The target is the Na+-translocating membrane potential-generating system MpsC domain-containing protein from Methanobacterium paludis, or possibly one domain of it.

Target sequence: METDKPQDGTMNATGTNDANVDFDARKVKGIFADFDRAVKTIKKYLEAKKVPGEAYGFRDERNKMAQITVVLKNKDDFKTVEHEIREQLRMRRQQMTAYNVEIKLIFETNVGELISKEVLEFD

Starting binder sequence: MSLRELIYEIIRIIFMMRTLRRIIRRAGRGPSRRTRRAFRRIRRALKKRLRRLRREFRRFRRRDD

Predicted structure:
């Protein structure tokens, strides 16, 4: 699912001076603190429910990009984990939309296919 | 390298490729010829690294039977 309201220059809603540059930097750090917290919450959910898998968070503050990838070992856990992830995303959507945050749920067995798709898609 | 570490690296490289795609798309027609060559070089290097990681991942899959 794409971010609901991706807008170029969404960080420039207010302020137009040197304080705006400092404000933007602190705002970006705050948004990525929320991102890191979301990743940690998903990791704790997997641990608490004893779901075999892992959550990986990657972010690029300069380019305002972030991605959470959840890799599961057991296909039977997909629907339960997907539902929980959607609830976490729903609760945090407004905070994450400005920075094109993507969340992916994949299976360990499909990692090889994911690689092949990326290699082919970029020609 | 453990399977967990390998999966981490694979997903990290894919994220870097996604980020590069966005940079190129946002740059549009602005970049110089030298800059476009640099983008292609970086993309090629990332693909090469990702293919290497794919080979390693396939080796882990065989060992697990």
């Amino acid at each position: 699912m794409e971010t609901d309201k991706p807008q170029d220059g969404t960080m420039n809603a207010t302020g137009t001076n040197d304080a705006n540059v400092d404000f933007d930097a602190r705002k970006v750090k705050g948004i990525f603190a929320d991102f890191d917290r979301a990743v940690k919450t998903i990791k704790k959910y997997l641990e608490a429910k004893k779901v075999p898998g892992e959550a990986y968070g990657f972010r690029d503050e300069r380019n305002k990009m972030a991605q959470i990838t959840v890799v599961l070992k057991n296909k039977d856990d997909f629907k339960t984990v997907e539902h929980e992830i959607r609830e976490q995303l729903r609760m945090r959507r407004q905070q994450m939309t400005a920075y094109n945050v993507e969340i992916k749920l994949i299976f360990e067995t499909n990692v090889g296919e994911l690689i092949s798709k990326e290699v082919l898609e970029f020609d | 390298m453990s399977l967990r570490e390998l999966i981490y690296e694979i997903i990290r490289i894919i994220f870097m490729m996604r980020t590069l795609r966005r940079i190129i798309r946002r740059a549009g027609r602005g970049p110089s010829r030298r800059t476009r060559r640099a983008f292609r070089r970086i993309r090629r290097a990332l693909k090469k690294r990702l293919r290497r990681l794919r080979r390693e991942f396939r080796r882990f899959r065989r060992r697990d039977d």

Every structure and every effect on binding described here comes from computation, not from experiment.

## Round 1: F57W

I'm worried that F57W, in the binder's second helix, might wreck binding. Should I be?

Prediction: No, it seems to leave binding alone. F57 rests against the target's V111 and G112, and the larger tryptophan also reaches the target's E108 and I115. The wider contact brings no clear gain, so the starting design remains the parent, the best design so far and the base for the next swap.

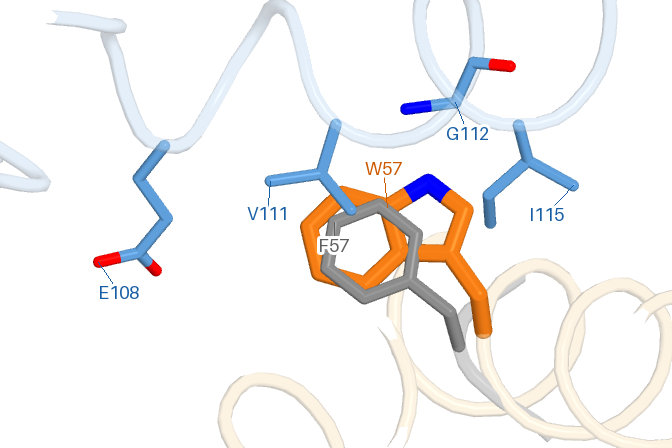
F57W beside the target's E108, V111, G112 and I115, with the old side chain in gray, the new one in orange and target residues in blue. Each close-up shows one of several predicted models, with close polar atoms joined by dashes; the text follows the consensus of the predictions, so the two can differ.

## Round 2: R22H

Does the binder bind the target better with R22H, in its first helix?

Prediction: Yes, better. The arginine lies against the target's M65 and N100. Histidine keeps only M65, while the binder's R18 gains a hydrogen bond to N100. A compact ring may suit the methionine and leave room for R18. The design with H22 becomes the parent.

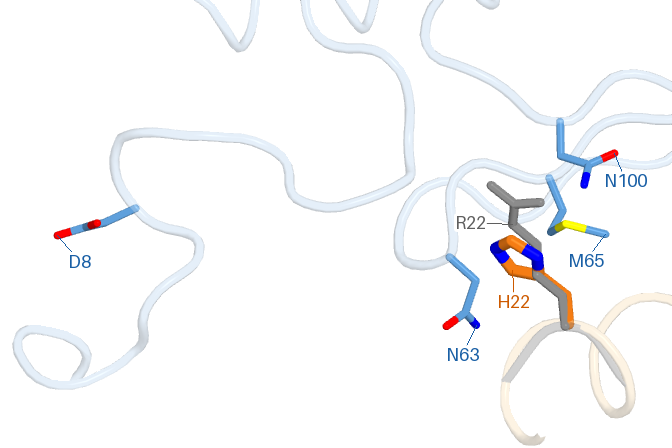
R22H with the target's D8, N63, M65 and N100.

## Round 3: I23L

May I ask whether I23L, in the first helix, is bad news for binding?

Prediction: No, neither good nor bad. Isoleucine and leucine are equal in size, and each touches the target's N63. The binder's K47 loses a hydrogen bond to the backbone of the target's F122, at no evident cost. The parent keeps I23.

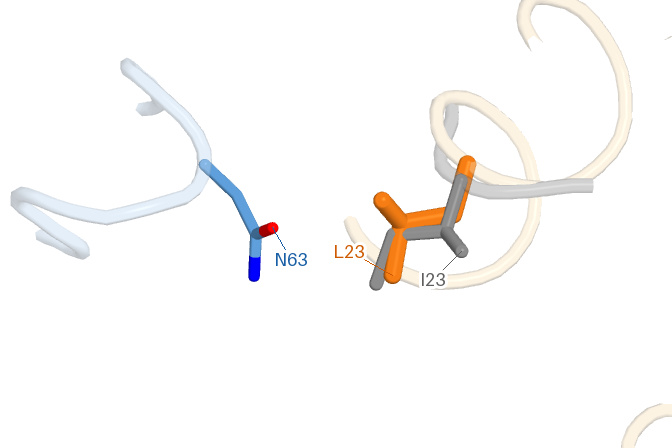
I23L next to the target's N63.

## Round 4: L50W

Should I worry that L50W, in the second helix, might spoil binding?

Prediction: Yes, binding is expected to worsen. L50 sits against I115, E118 and V119 on a target helix. Tryptophan keeps these and adds the target's F122, but contacts change along the binder's first helix.

There, I7 trades the target's Y56 and E108 for V111, and I10 loses V111. The binder's R18 gains a salt bridge with the target's E118 but comes close to the like charge of the target's K104. The bulky ring probably disturbs how both helices sit. L50 stays.

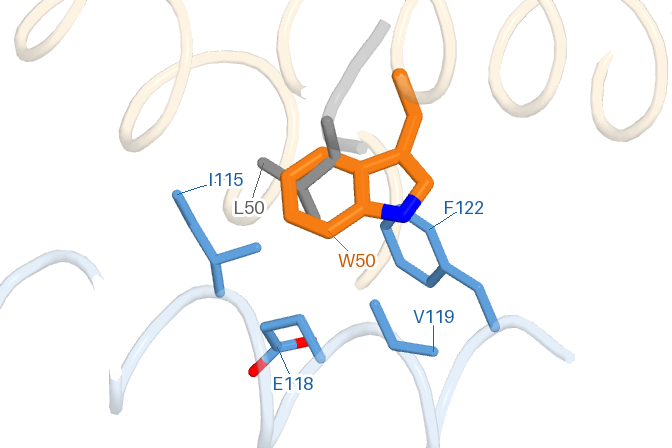
L50W among the target's I115, E118, V119 and F122.

## Round 5: F57N

Does F57N, in the second helix, improve binding?

Prediction: Yes, it does. Where phenylalanine leans on the target's V111 and G112, the small, polar asparagine only grazes them and neighboring N110. Meanwhile the binder's I7 and I11 gain contact with the target's V111, and the binder's I14 with the target's I115. I7 lets go of the target's E108, and R18 loses its hydrogen bonds to the target's N100.

Since tryptophan makes little difference here and asparagine helps, removing the ring may let the first helix's isoleucines settle against the target. The new parent carries H22 and N57.

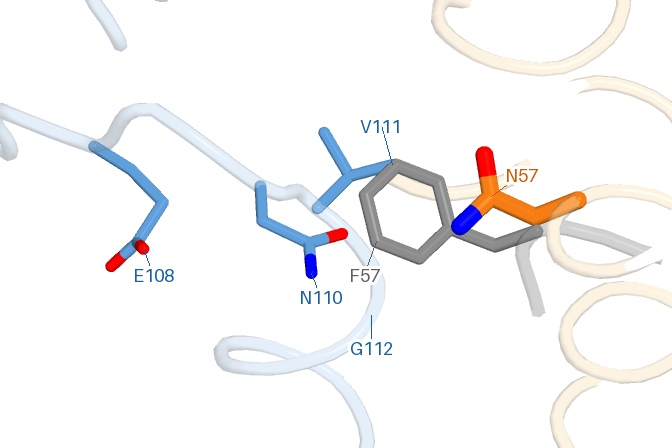
F57N near the target's E108, N110, V111 and G112.

## Round 6: R12Q

If you don't mind my asking, is R12Q, in the first helix, bad news for binding?

Prediction: No, nor is it good news. Arginine and glutamine both lie against F58 on a target strand. The contact probably uses the carbon stretch of the side chain and has little need of the charge. R12 is retained.

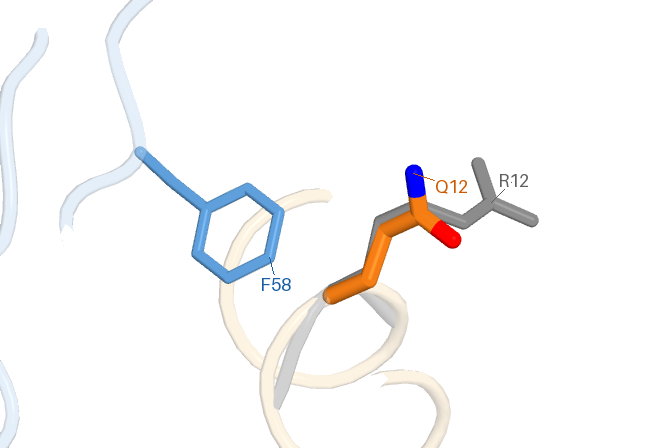
R12Q against the target's F58.

## Round 7: Y8H

Could Y8H, in the first helix, wreck binding?

Prediction: No, binding seems unaffected. Tyrosine meets the target's aromatic Y56 and F58, and the smaller histidine ring reaches both as well, which may be all this spot needs. The parent keeps Y8.

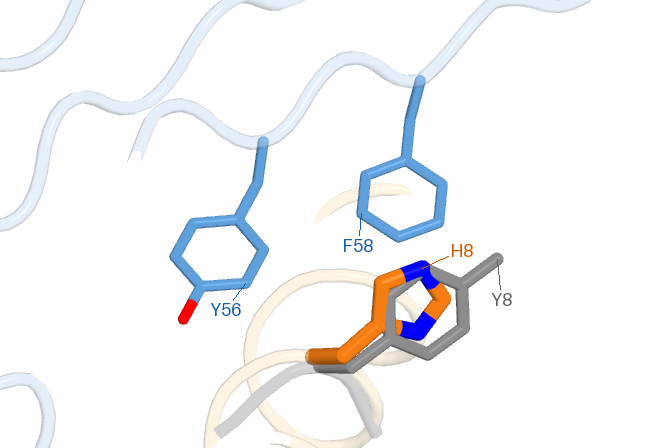
Y8H beside the target's Y56 and F58.

## Round 8: R43K

Is binding any better with R43K, in the second helix?

Prediction: No, about the same. Arginine touches the target's last residue, D123, and hydrogen bonds to its backbone. Lysine makes the same kinds of contact with the target's F122 instead, so the tail appears to accommodate either long, positive side chain. R43 stays.

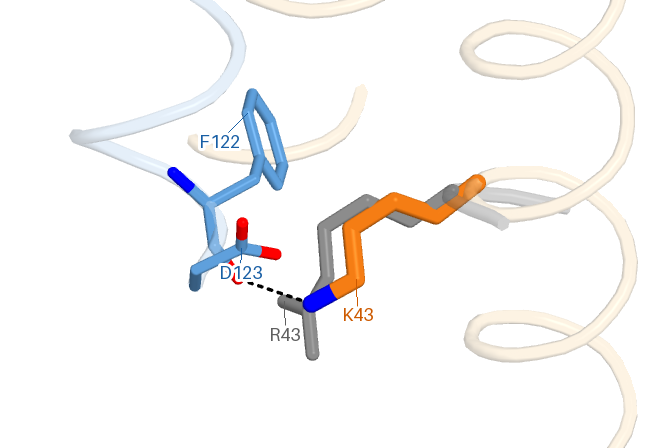
R43K at the target's F122 and D123.

## Round 9: R21K

I would like to ask whether R21K, in the first helix, is bad news for binding.

Prediction: No, neither good nor bad. R21 forms salt bridges with the target's E118 and E121. Lysine keeps the positive charge but gives up those bridges and rests against the target's F122. The parent is unchanged.

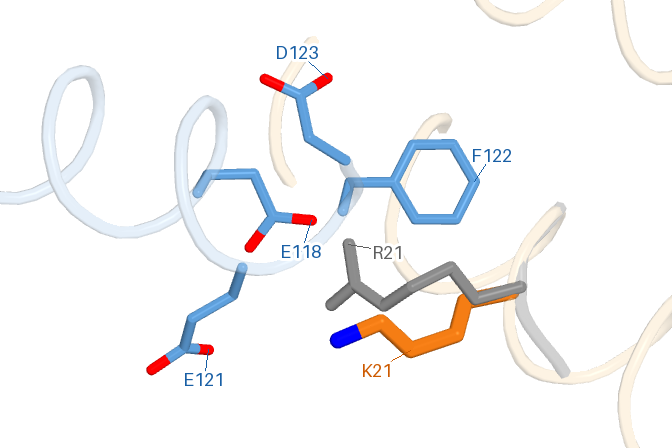
R21K with the target's E118, E121, F122 and D123.

## Round 10: R21M

I'm uneasy that R21M might damage binding. Should I be?

Prediction: No, it appears to leave binding as it is. Uncharged methionine loses the salt bridges to the target's E118 and E121 and finds no lasting partner, while the binder's R18 gains a hydrogen bond to the target's Q67. The bridges may be worth little because water competes for the charges. R21 remains.

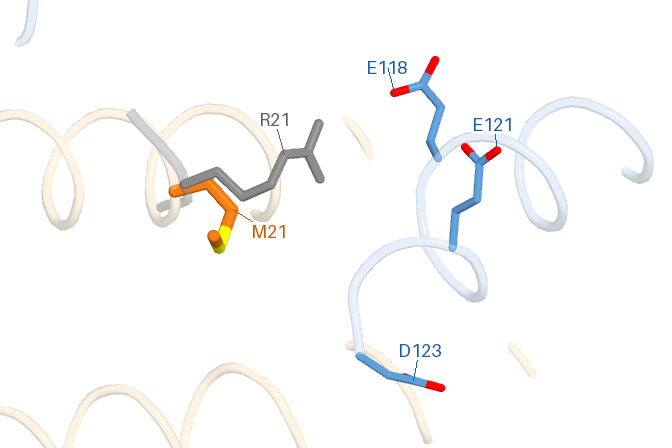
R21M near the target's E118, E121 and D123.

## Round 11: R21E

Does the binder hold the target better with R21E?

Prediction: No, about the same. Glutamate reverses the charge that paired with the target's E118 and E121 and makes no consistent contact. Elsewhere, the binder's M17 and L50 pick up the target's V119, and R18 hydrogen bonds to the target's Q67. With positive, neutral and negative residues all tolerated, charge at position 21 seems to matter little. The parent keeps its arginine.

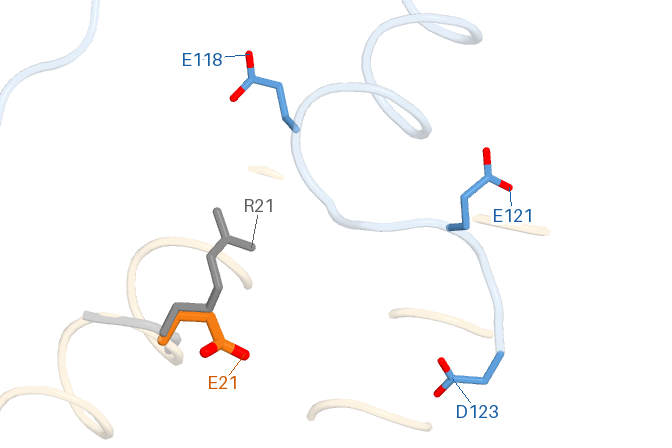
R21E near the target's E118, E121 and D123.

## Round 12: F15S

May I ask if F15S, in the first helix, is bad news for binding?

Prediction: Yes, very bad news, as binding is computed to be far worse. F15 nestles among F58, R59, D60, M65, A66 and Q67 on the target's strands. Serine keeps only a touch on F58 and a hydrogen bond to Q67.

The binder shifts on the target, and its Y8, I11 and R12 all lose the target's F58. New contacts from the binder's M16 to F58 and R18 to Q67 do not make up the loss. The phenyl ring likely anchors the helix by covering a surface that serine is too small to fill. F15 stays.

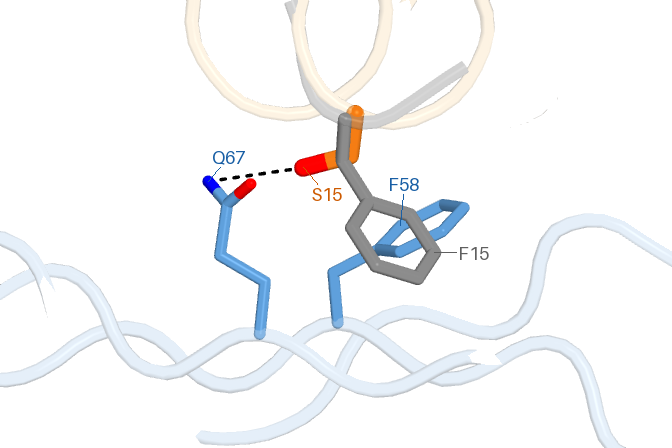
F15S with the target's F58 and Q67, the old binder laid onto the new pose.

## Round 13: Y8E

Should I fear for binding with Y8E, in the first helix?

Prediction: No, it seems to make little difference. Glutamate lies against the target's Y56 and F58, just as tyrosine does. Since histidine is also tolerated, this position apparently needs neither a ring nor a neutral side chain. Y8 is retained.

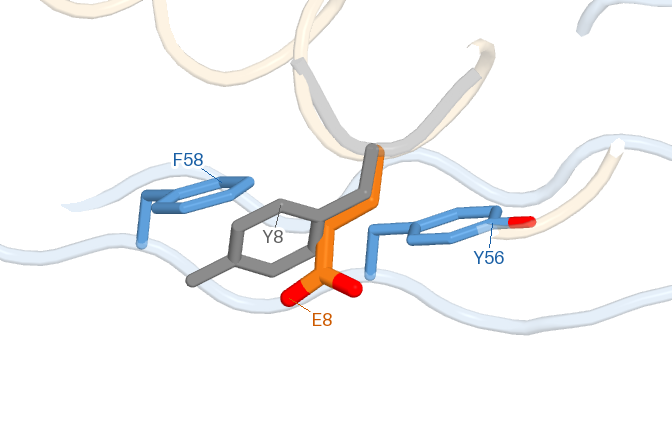
Y8E beside the target's Y56 and F58.

## Round 14: R18N

Does R18N, in the first helix, strengthen binding?

Prediction: No, it is about the same. Arginine touches the target's M65 and K104 and hydrogen bonds to the backbone of its A66. The shorter asparagine still touches K104 but bonds to the target's Q67 instead.

The binder's H22 gains a hydrogen bond to the backbone of the target's N63, while I14 loses the target's I115 and R61 loses the target's N110. Gains and losses may roughly cancel. R18 stays.

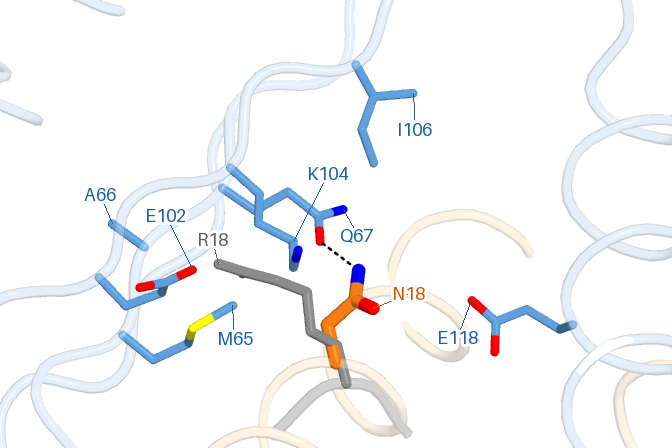
R18N among the target's M65, A66, Q67, E102, K104, I106 and E118.

## Round 15: R51H

Would you tell me whether R51H, in the second helix, is bad news for binding?

Prediction: It is neither good nor bad. Arginine only brushes the target's V119. Histidine sits more firmly against it, and the binder's R18 gains a hydrogen bond to the target's Q67, but these changes seem too small to matter. The parent keeps R51.

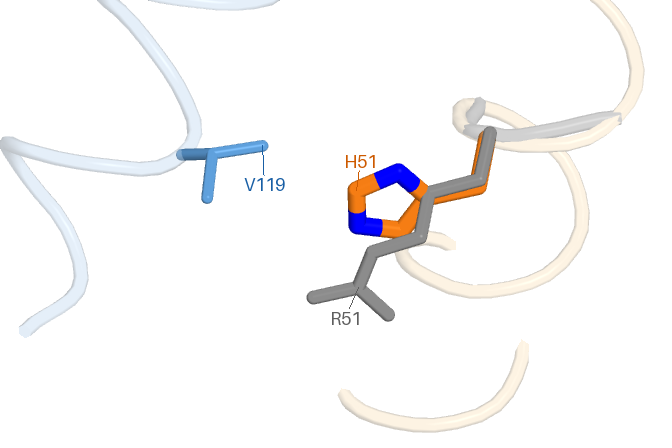
R51H next to the target's V119.

## Round 16: R25H

I'm worried that R25H, in the first helix, might hurt binding. Need I be?

Prediction: No, it seems to leave binding alone. Neither arginine nor histidine stays in touch with the target here, so there is probably little to gain or lose. R25 remains.

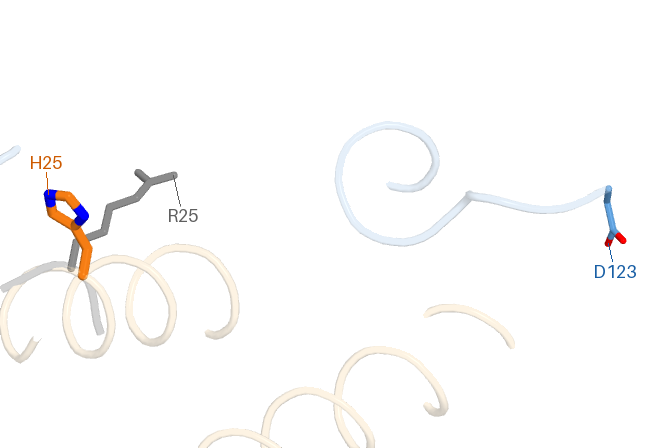
R25H with the target's D123.

## Round 17: I7H

Does the binder bind better with I7H, in its first helix?

Prediction: No, about the same. Isoleucine contacts the target's Y56 and V111, and the more polar histidine keeps both. The binder's R4 gains a salt bridge with the target's E54 while I11 loses the target's V111, perhaps an even trade. I7 stays.

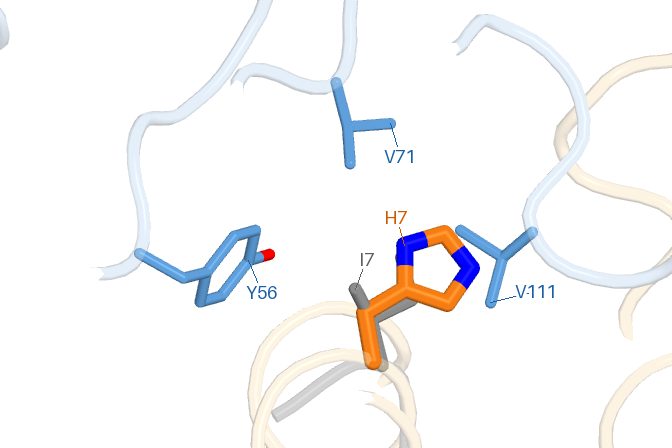
I7H with the target's Y56, V71 and V111.

## What this target wants

The best design carries R22H and F57N. It is predicted to bind far better than the starting design, with a confidently modelled interface.

Final binder sequence: MSLRELIYEIIRIIFMMRTLRHIIRRAGRGPSRRTRRAFRRIRRALKKRLRRLRRENRRFRRRDD

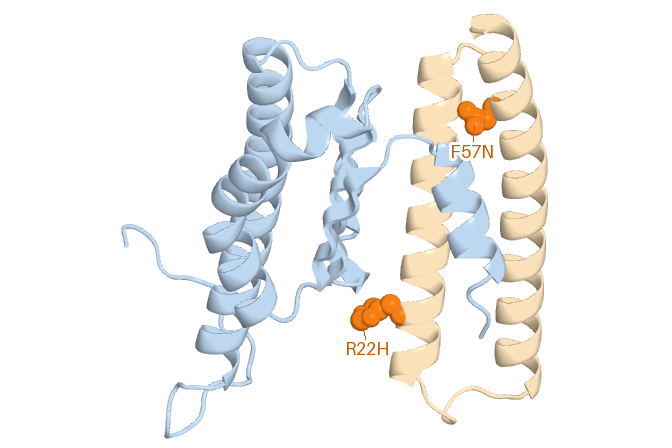
The whole final complex, with the target in pale blue, the binder in pale orange and the side chains that differ from the start as orange spheres.

The predictions favor a large hydrophobic side chain, here phenylalanine, at binder position 15, set into the target's strands between F58 and Q67. Along the same helix, I7, I10, I11 and I14 together cover the target's Y56, F58, T69, V111, L114 and I115. Of these isoleucines only I7 is varied, so the case for the rest lies in their modelled contacts alone. The same holds for the binder's R54, which hydrogen bonds to the target's S116.

Elsewhere, the predictions favor modest size. Histidine at binder position 22 touches the target's M65 and, in the final model, hydrogen bonds to its E102. Leucine suits position 50 against the target's I115, and a small, polar asparagine does better than either aromatic tried at 57.

Binder positions 7, 8, 12, 18, 21, 23, 25, 43 and 51 accept the swaps tried with little predicted change, even when the salt bridges at 21 disappear. The predictions argue against shrinking F15 to serine, crowding position 50 with tryptophan, or assuming that a side chain with more contacts makes a better binder.